Scientist: What surface does this antibody Fv cover on its target, an SH3b domain-containing protein from Fusobacterium?

The target is: MKKILMFMMFLILSLTSLAERFVVSSKDGYANLRKEATTNSKVIMKVDNSTQITLLFKNGDWYYVEIFKNNPLLYAEGYIHKSQLELHPETYVVFSKDGYANLRRGTTINSEILDVLDNGEYVTKLDEVGEWYRVEYAAFDGGYIHKSQLKKYTK

The starting design is: VH: QVQLVQSGGEVKKPGASVKVSCKASGYNLRDLDLSWVRQAPGQGLEWMGWIKGGRRRANYEQKFQGRVTMTTDTSTGTAYMELRSLTSDDTAVYYCARTRGFYSGGHYAYMLLVWGQGTTVTVSS VL: DIQLTQSPDSLAVSLGERATINCKSSQSLFNSNLGINSLAWYQQKPGQPPKLLIYWASNRRSGVPDRFSGSGSGTDFTLTISSLQAEDVAVYYCQQGLTPILTFGGGTKVDIK

A model of the two together, with the target as the first chain:
Amino acid sequence: MKKILMFMMFLILSLTSLAERFVVSSKDGYANLRKEATTNSKVIMKVDNSTQITLLFKNGDWYYVEIFKNNPLLYAEGYIHKSQLELHPETYVVFSKDGYANLRRGTTINSEILDVLDNGEYVTKLDEVGEWYRVEYAAFDGGYIHKSQLKKYTK
Amino acid sequence: QVQLVQSGGEVKKPGASVKVSCKASGYNLRDLDLSWVRQAPGQGLEWMGWIKGGRRRANYEQKFQGRVTMTTDTSTGTAYMELRSLTSDDTAVYYCARTRGFYSGGHYAYMLLVWGQGTTVTVSS
Amino acid sequence: DIQLTQSPDSLAVSLGERATINCKSSQSLFNSNLGINSLAWYQQKPGQPPKLLIYWASNRRSGVPDRFSGSGSGTDFTLTISSLQAEDVAVYYCQQGLTPILTFGGGTKVDIK
Repeated sequence: MKKILMFMMFLILSLTSLAERFVVSSKDGYANLRKEATTNSKVIMKVDNSTQITLLFKNGDWYYVEIFKNNPLLYAEGYIHKSQLELHPETYVVFSKDGYANLRRGTTINSEILDVLDNGEYVTKLDEVGEWYRVEYAAFDGGYIHKSQLKKYTK
Repeated sequence: QVQLVQSGGEVKKPGASVKVSCKASGYNLRDLDLSWVRQAPGQGLEWMGWIKGGRRRANYEQKFQGRVTMTTDTSTGTAYMELRSLTSDDTAVYYCARTRGFYSGGHYAYMLLVWGQGTTVTVSS
Repeated sequence: DIQLTQSPDSLAVSLGERATINCKSSQSLFNSNLGINSLAWYQQKPGQPPKLLIYWASNRRSGVPDRFSGSGSGTDFTLTISSLQAEDVAVYYCQQGLTPILTFGGGTKVDIK
């Protein structure tokens, strides 16, 4: 039972930050993940096009990101220049009369609430099940949000 | 490299409260999840809970529910852990640690990437 | 809660020799959706906070020397230091992250013989 999570939500009065989702999109077929926010910095690894990027913060034109690298499965953080990134094509934003959306384990209003997302937060749609979108939560498969609480984001 | 810098050590009497701070540098606290872990003298590590910085939502270990409050102040980049109704059993070093939690198929894959230097809390009469 | 049992509680190893630390979980840590085991290893040197060495059972964190390796799957995991160095004197902890309630092993103290 998640009673402490529900109770603590009444103590949070400020809007959360907006997080944009990106994929690597470069003419070279990859982007360089760098230690520092300059082109002179050590390259930690090359990141292939279409790799999904979780933005942690921006430093001018340099985005500090976290990445899963497949084969082998690895975790990395570093800077990528924004010119090598594009917005994820399945980006949706929470937009609800209630000011929030519940992220649920299943596709019913009685399903366990895994998290609560405030209006303006971004999710990536993975699938559609009836009136529900399955969305990415953190770096992997997330839960479900009712379609009525999401709008497709375009910028 | 990201650093977590904690507040200084404290001496408290039984029944009092303590509030430990953890300042994140190099990260936007809004995009971080933080765990709090304590270590009593000569003992192992004990996870107390975590907070999602951007959503200011905490998940506490059952032992601490009702006595602990984890919060964030995104304007200063600082997270806080407050432990109330202290006893001598709460004497420990308290750490904050950046948590990365992945969720898929009902299971998580948490790890603690970066740790603060620790804050010693001594509870004595 | 998932319980982790480490063995031995302590060991003394001559410089350049192999140190082996075991961690046993009360239930499988295999996350079939991710294809990984949700087990991490930490090093805590005297007077310092813990430091992540190994994540997902076998992945070495960047900057961790090659002499550290993790292995195992399901319920049985091992941290190996192939050639012990003086700076490896520490307590080592395993940690499971499969559930939203994290737990640690009891620790294994490694000393120079």

Colleague: It covers strands where aromatic side chains and leucines lie beside acidic residues. H: and L: mark the heavy and light chains, each numbered sequentially, and target residues have no prefix. L:Trp56 rests against Phe68, Leu73 and Leu74, while H:Met111 and H:Leu113 meet Tyr75. Salt bridges join H:Arg98 to Glu66 and Glu77, H:Arg100 to Glu66, and H:Arg55 to Asp115. All structures and effects on binding here are computed predictions, not measurements.

Scientist: What comes of the first trial, H:arginine 30 to serine with H:arginine 55 to isoleucine?

Colleague: It ranks worse, so the start remains the reference, our best design so far. H:Arg30 in CDR-H1 only grazes Thr16, but H:Arg55 in CDR-H2 pairs with Asp115, as isoleucine cannot. That loss may matter, though the variant's placement is too uncertain to show its contacts.

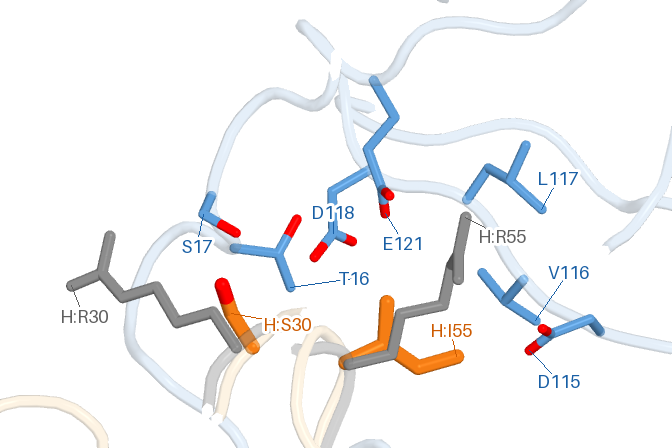
H:arginine 55 to isoleucine and H:arginine 30 to serine are overlaid on the earlier pose near Asp115 and Thr16, with old side chains gray, new ones orange and target residues blue. Only one of the repeated predictions is pictured each time, with dashes for its possible hydrogen bonds; the description keeps to bonds found in a majority of the models.

Scientist: What about H:aspartate 31 to isoleucine with L:proline 100 to aspartate?

Colleague: The calculation favors this pair, and it becomes the reference. In CDR-H1, H:Asp31 only brushes the target, whereas H:Ile31 settles against Ala19 and Leu56. A nonpolar side chain plausibly suits that patch. Position L:100 in CDR-L3 has no stable contact either way, but the changes share the credit.

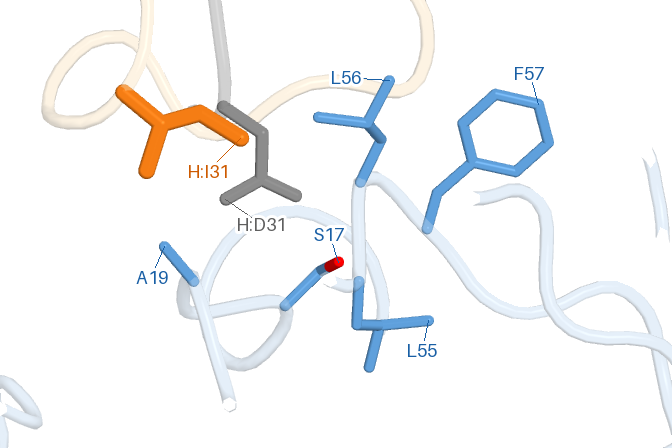
H:aspartate 31 to isoleucine is shown with Ala19, Leu55 and Leu56.

Scientist: And H:arginine 55 to isoleucine with L:asparagine 59 to arginine?

Colleague: The ranking is about level, and the reference stays. H:Ile55 gives up the Asp115 salt bridge and the packing against Tyr137 and Phe140. In CDR-L2, L:Arg59 turns a faint touch into a hydrogen bond to the Leu73 backbone and contact with Leu74, perhaps offsetting the loss.

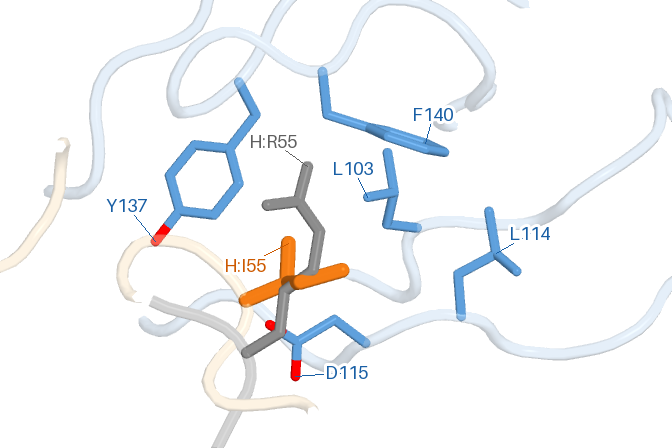
H:arginine 55 to isoleucine is shown with Asp115, Tyr137 and Phe140.

Scientist: How do H:arginine 100 to serine and H:tyrosine 103 to phenylalanine fare in CDR-H3?

Colleague: They rank about the same and are not kept. H:Arg100 pairs with Glu66 and lies against Phe68 and Tyr75. Serine loses that packing but hydrogen-bonds to Glu66, possibly an adequate substitute. H:Phe103 lacks the tyrosine's contact with Phe140, while H:Arg30 gains a salt bridge to Asp115.

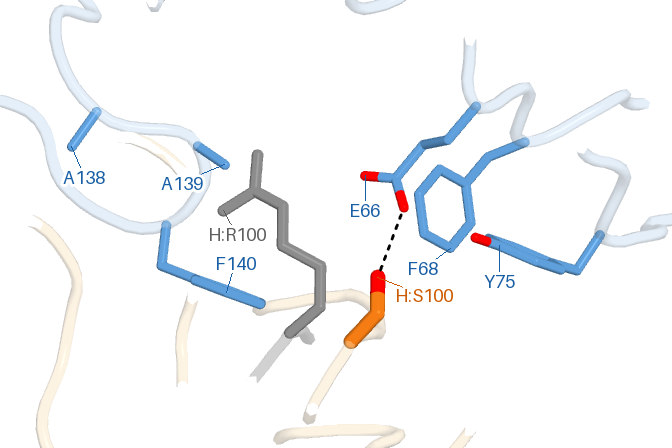
H:arginine 100 to serine is shown with Glu66, Phe68 and Tyr75.

Scientist: What about H:arginine 100 to leucine with L:leucine 34 to phenylalanine?

Colleague: That trial ranks worse. H:Leu100 still meets Phe68 and Tyr75 but offers Glu66 no polar partner, a possible cause. In CDR-L1, position L:34 trades Leu73 for Asn70. The binder also shifts, and H:Arg98 loses its bonds to Tyr75 and Glu77.

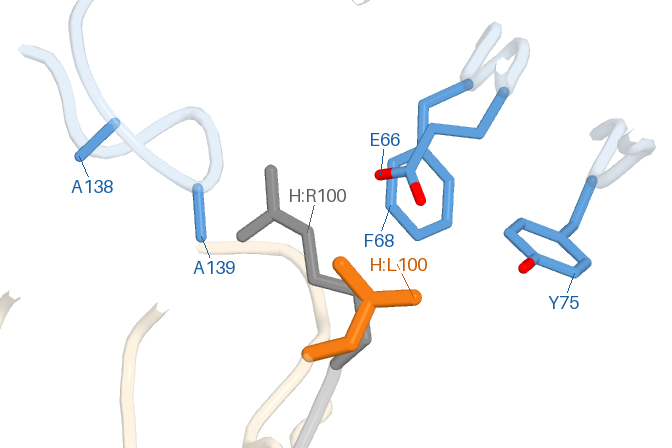
H:arginine 100 to leucine is shown with Glu66, Phe68 and Tyr75.

Scientist: And H:arginine 30 to isoleucine with H:methionine 111 to lysine?

Colleague: The pair is disfavored. In this reference H:Arg30 forms salt bridges with Asp118 and Glu121, which isoleucine exchanges for contact with Leu18 and Leu56. H:Lys111 in CDR-H3 still lies against Tyr75, but H:Arg98 loses its hydrogen bond there and H:Ile31 leaves Leu56. Either change could be responsible.

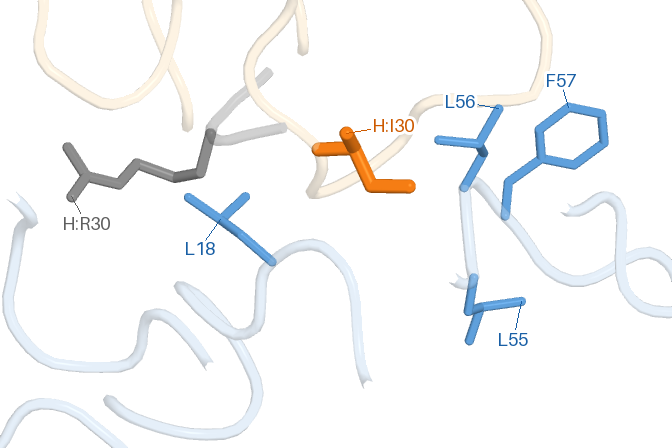
H:arginine 30 to isoleucine is shown near Leu18 and Leu56, with the old binder overlaid on the new pose.

Scientist: What follows from H:glycine 26 to lysine with H:aspartate 33 to asparagine?

Colleague: The design ranks better, and both CDR-H1 changes carry forward. Glycine hardly reaches Phe57, whereas lysine's long side chain lies against it. H:Asn33 brushes Phe140, where aspartate has no lasting contact, and H:Ile31 gains Ala138. The added packing may help, as may shedding negative charge near an acidic surface.

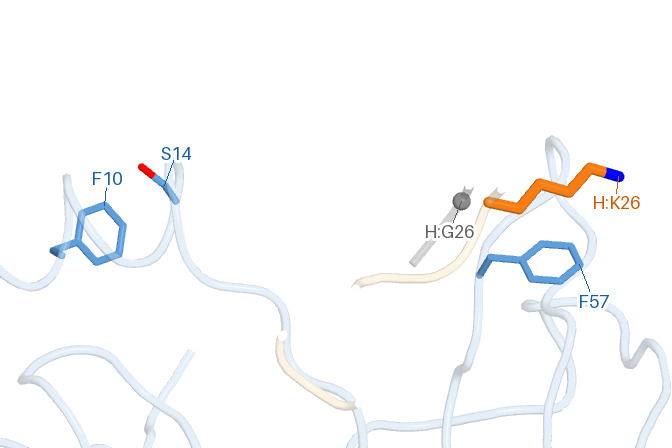
H:glycine 26 to lysine is shown with Phe10, Ser14 and Phe57.

Scientist: What about H:isoleucine 31 to aspartate, H:asparagine 33 to aspartate, H:arginine 100 to leucine and L:asparagine 59 to threonine?

Colleague: Together they rank far worse. H:Asp31 meets Ala19 instead of Glu20, Leu56 and Ala138, and H:Asp33 no longer reaches Phe140. H:Leu100 loses the bonds to Glu66 and Ala139, and L:Thr59 the bond to Leu73. The binder moves too, so the cost cannot be assigned to one change.

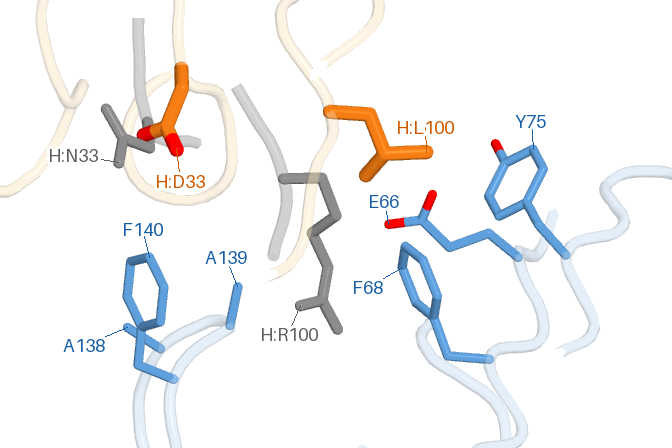
H:arginine 100 to leucine and H:asparagine 33 to aspartate are shown with Glu66, Phe68 and Phe140.

Scientist: And H:leucine 112 to isoleucine with L:leucine 34 to glutamate?

Colleague: This variant is favored and becomes the reference. Position H:112 in CDR-H3 has no stable target contact before or after, and L:Glu34 only skims Leu73, which the leucine packs against. The contacts do not explain the gain.

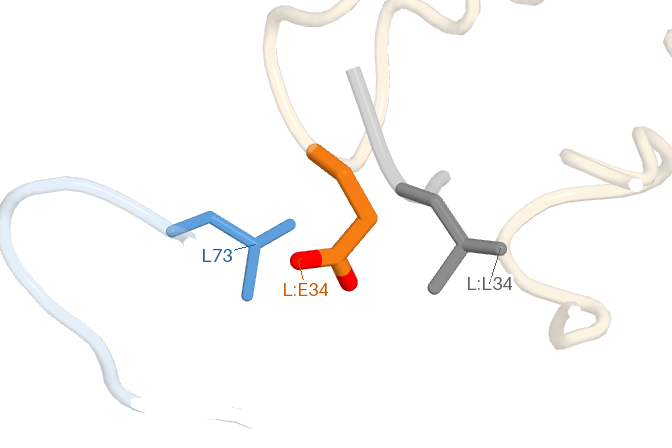
L:leucine 34 to glutamate is shown beside Leu73.

Scientist: How about H:asparagine 28 to histidine with H:tyrosine 103 to methionine?

Colleague: It ranks worse. In CDR-H1, H:His28 rests on Leu18 rather than grazing Leu56, and H:Met103 adds Phe140 and Gly142 to the existing Asp141 contact. However, H:Ile31 leaves Ala138 and H:Lys52 leaves Phe140, losses that may outweigh the additions.

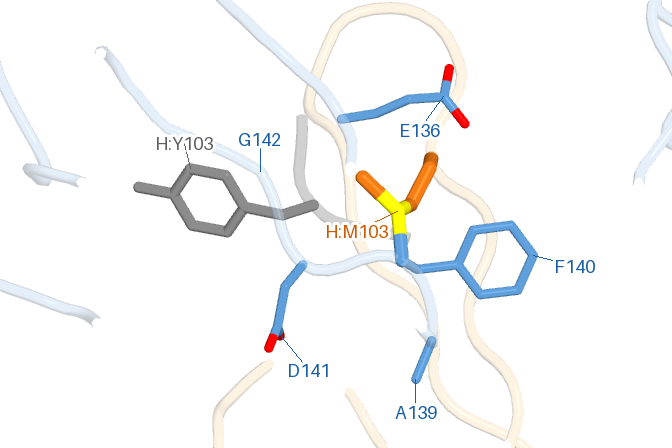
H:tyrosine 103 to methionine is shown near Phe140, Asp141 and Gly142, with the old binder overlaid on the new pose.

Scientist: What of H:lysine 26 to glycine, H:lysine 52 to glutamine, H:arginine 100 to leucine and L:asparagine 59 to threonine?

Colleague: The calculation strongly disfavors them. H:Gln52 in CDR-H2 keeps Phe140, but H:Gly26 scarcely reaches Phe57. H:Leu100 forfeits the bonds to Glu66 and Ala139, and L:Thr59 the bond to Leu73. These losses probably add up.

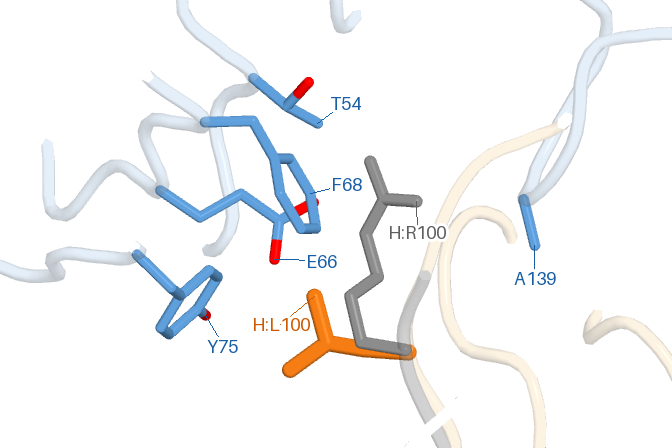
H:arginine 100 to leucine is shown with Glu66, Phe68 and Ala139.

Scientist: And H:isoleucine 31 to aspartate, H:leucine 113 to serine, L:glutamate 34 to phenylalanine and L:asparagine 59 to threonine?

Colleague: That design ranks far worse. H:Asp31 loses isoleucine's packing, H:Ser113 in CDR-H3 lets go of Tyr75, and L:Thr59 drops the Leu73 hydrogen bond. L:Phe34 turns from Leu73 to Asn70. Replacing nonpolar contacts with small polar side chains likely contributes.

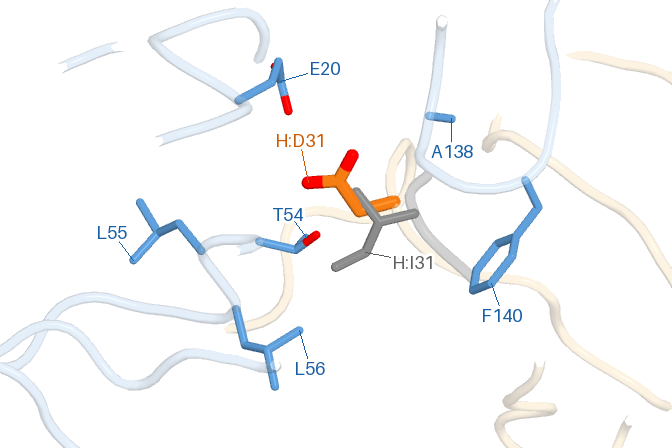
H:isoleucine 31 to aspartate is shown with Glu20, Leu56 and Ala138.

Scientist: What happens with H:asparagine 28 to threonine and H:leucine 113 to aspartate?

Colleague: They are disfavored. H:Thr28 grazes Leu56 just as asparagine does. H:Asp113 hydrogen-bonds to Tyr75 instead of packing against it, while H:Arg98 loses its own bond to that tyrosine. As the serine variant also suggests, H:113 seems to suit a nonpolar side chain.

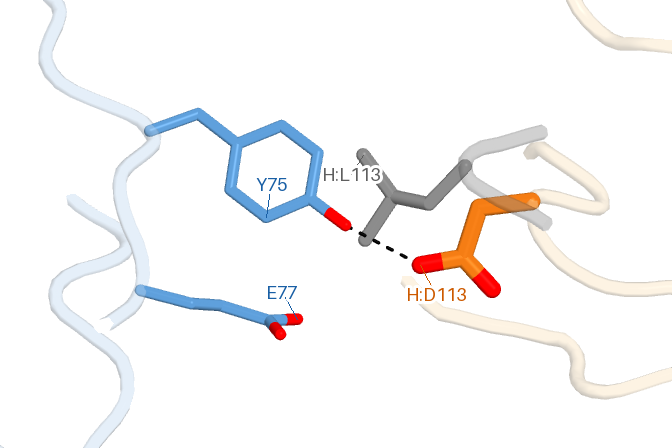
H:leucine 113 to aspartate is shown with Tyr75 and Glu77.

Scientist: What about H:asparagine 28 to histidine, H:arginine 30 to glutamate, H:alanine 58 to proline and H:tyrosine 103 to methionine?

Colleague: This set ranks better and becomes the reference. H:His28 now lies against Phe57. H:Met103 moves from the tyrosine's Asp141 contact to Arg134 and Tyr144, its backbone hydrogen-bonding to Arg134. H:Glu30 gives up salt bridges to Glu20 and Glu121, and H:Pro58 in CDR-H2, like alanine, makes no stable contact. Meanwhile H:Ile31 gains a backbone hydrogen bond with Ala139. Since the histidine and methionine rank worse as a pair, the glutamate, the proline or both make the difference, perhaps by letting the loops settle differently.

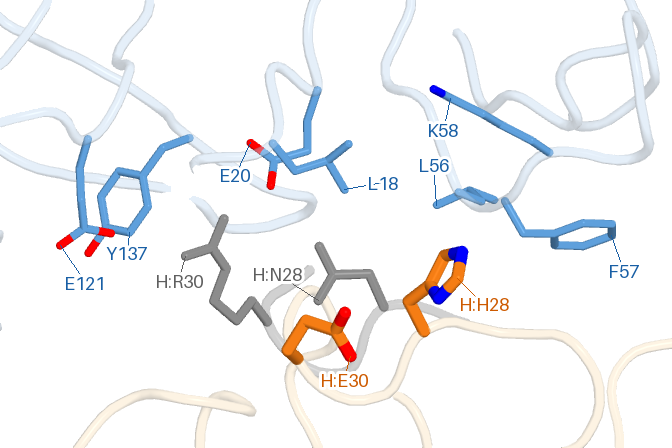
H:arginine 30 to glutamate and H:asparagine 28 to histidine are shown with Glu20, Phe57 and Glu121.

Scientist: And H:arginine 100 to leucine, H:leucine 113 to serine, L:asparagine 59 to threonine and L:aspartate 100 to proline?

Colleague: The result ranks far worse. H:Leu100 loses Glu66, H:Ser113 loses Tyr75, and L:Pro100 removes a salt bridge that L:Asp100 makes with Arg105 in this reference. The binder shifts as well. L:Thr59 keeps the Leu73 hydrogen bond here, so the other changes look likelier causes.

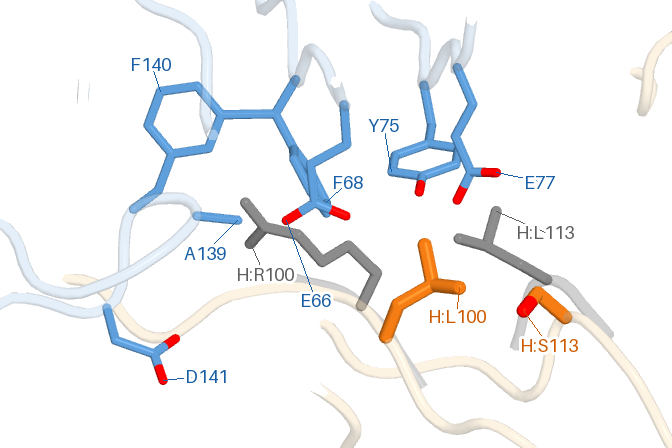
H:arginine 100 to leucine and H:leucine 113 to serine are shown with Glu66, Phe68 and Tyr75.

Scientist: How do H:arginine 55 to leucine and L:aspartate 100 to glutamate fare?

Colleague: They are strongly disfavored. H:Leu55 still touches Asp115 and Phe140 but loses the salt bridges to Asp115 and Glu121 and the hydrogen bond to Val116. L:Glu100 keeps its charge yet loses Arg105. Lost charge pairing is a plausible cause, although the earlier level result with H:Ile55 suggests that the arginine's value depends on context.

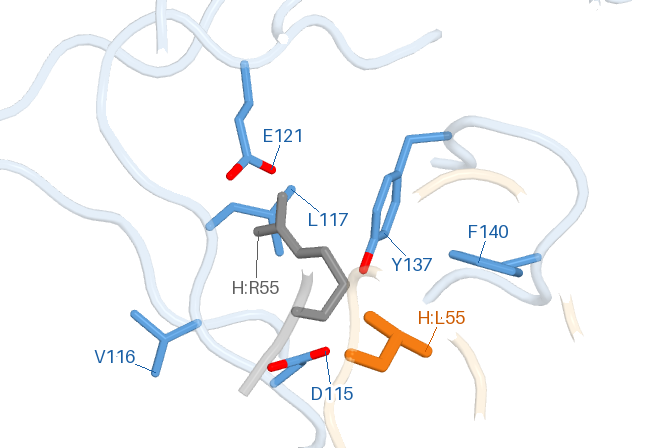
H:arginine 55 to leucine is shown with Asp115, Glu121 and Phe140.

Scientist: What about H:isoleucine 31 to phenylalanine with L:tryptophan 56 to serine?

Colleague: That pair ranks far worse. H:Phe31 keeps Glu20 but moves onto Leu18, Ala19 and Leu55, giving up Leu56, Ala138 and the Ala139 hydrogen bond. In CDR-L2, L:Ser56 only skims the patch of Phe68, Leu73 and Leu74 that tryptophan covers. Excess bulk at one site and too little at the other may both contribute.

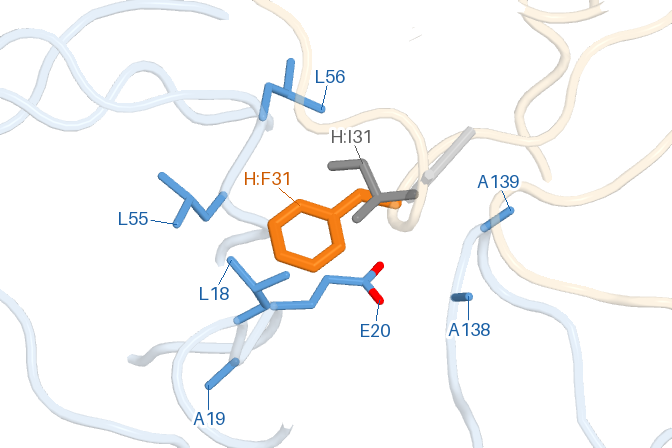
H:isoleucine 31 to phenylalanine is shown with Leu18, Leu56 and Ala138.

Scientist: Which design is best overall?

Colleague: It is the reference from the fourteenth trial, which ranks far better than the start and has a confidently predicted interface. It carries H:Lys26, H:His28, H:Glu30, H:Ile31, H:Asn33, H:Pro58, H:Met103, H:Ile112, L:Glu34 and L:Asp100.

Its sequence is: VH: QVQLVQSGGEVKKPGASVKVSCKASKYHLEILNLSWVRQAPGQGLEWMGWIKGGRRRPNYEQKFQGRVTMTTDTSTGTAYMELRSLTSDDTAVYYCARTRGFMSGGHYAYMILVWGQGTTVTVSS VL: DIQLTQSPDSLAVSLGERATINCKSSQSLFNSNEGINSLAWYQQKPGQPPKLLIYWASNRRSGVPDRFSGSGSGTDFTLTISSLQAEDVAVYYCQQGLTDILTFGGGTKVDIK

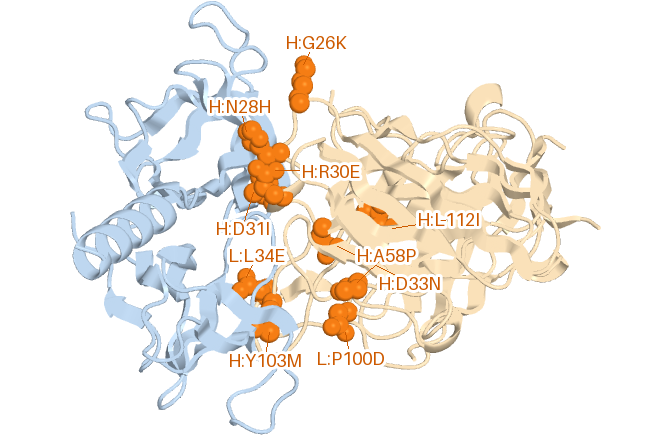
The whole final complex is shown with the target pale blue, the binder pale orange and side chains that differ from the start as orange spheres.

Scientist: So what does this target want from a binder?

Colleague: The predictions favor covering its nonpolar patches: H:Ile31 against Leu56 and Ala138, long or aromatic side chains at H:26 to H:28 against Phe57, H:Met111 and H:Leu113 against Tyr75, and the rings of H:Phe102 and L:Trp56 over Phe68 and Leu73. They also favor complementary charges: H:Arg98 for Glu66 and Glu77, H:Arg100 for Glu66, H:Arg55 for Asp115 and Glu121, H:Lys52 for Asp141, and L:Asp100 for Arg105. L:Tyr55 and L:Asn59 supply hydrogen bonds to the target's backbone.

Because the changes come in groups, advice on single positions is inference. Still, the predictions argue against leucine at H:100, where polar serine appears tolerated, and against aspartate or phenylalanine at H:31, small polar residues at H:113 or L:56, and removing the salt bridges at H:55 and L:100 together.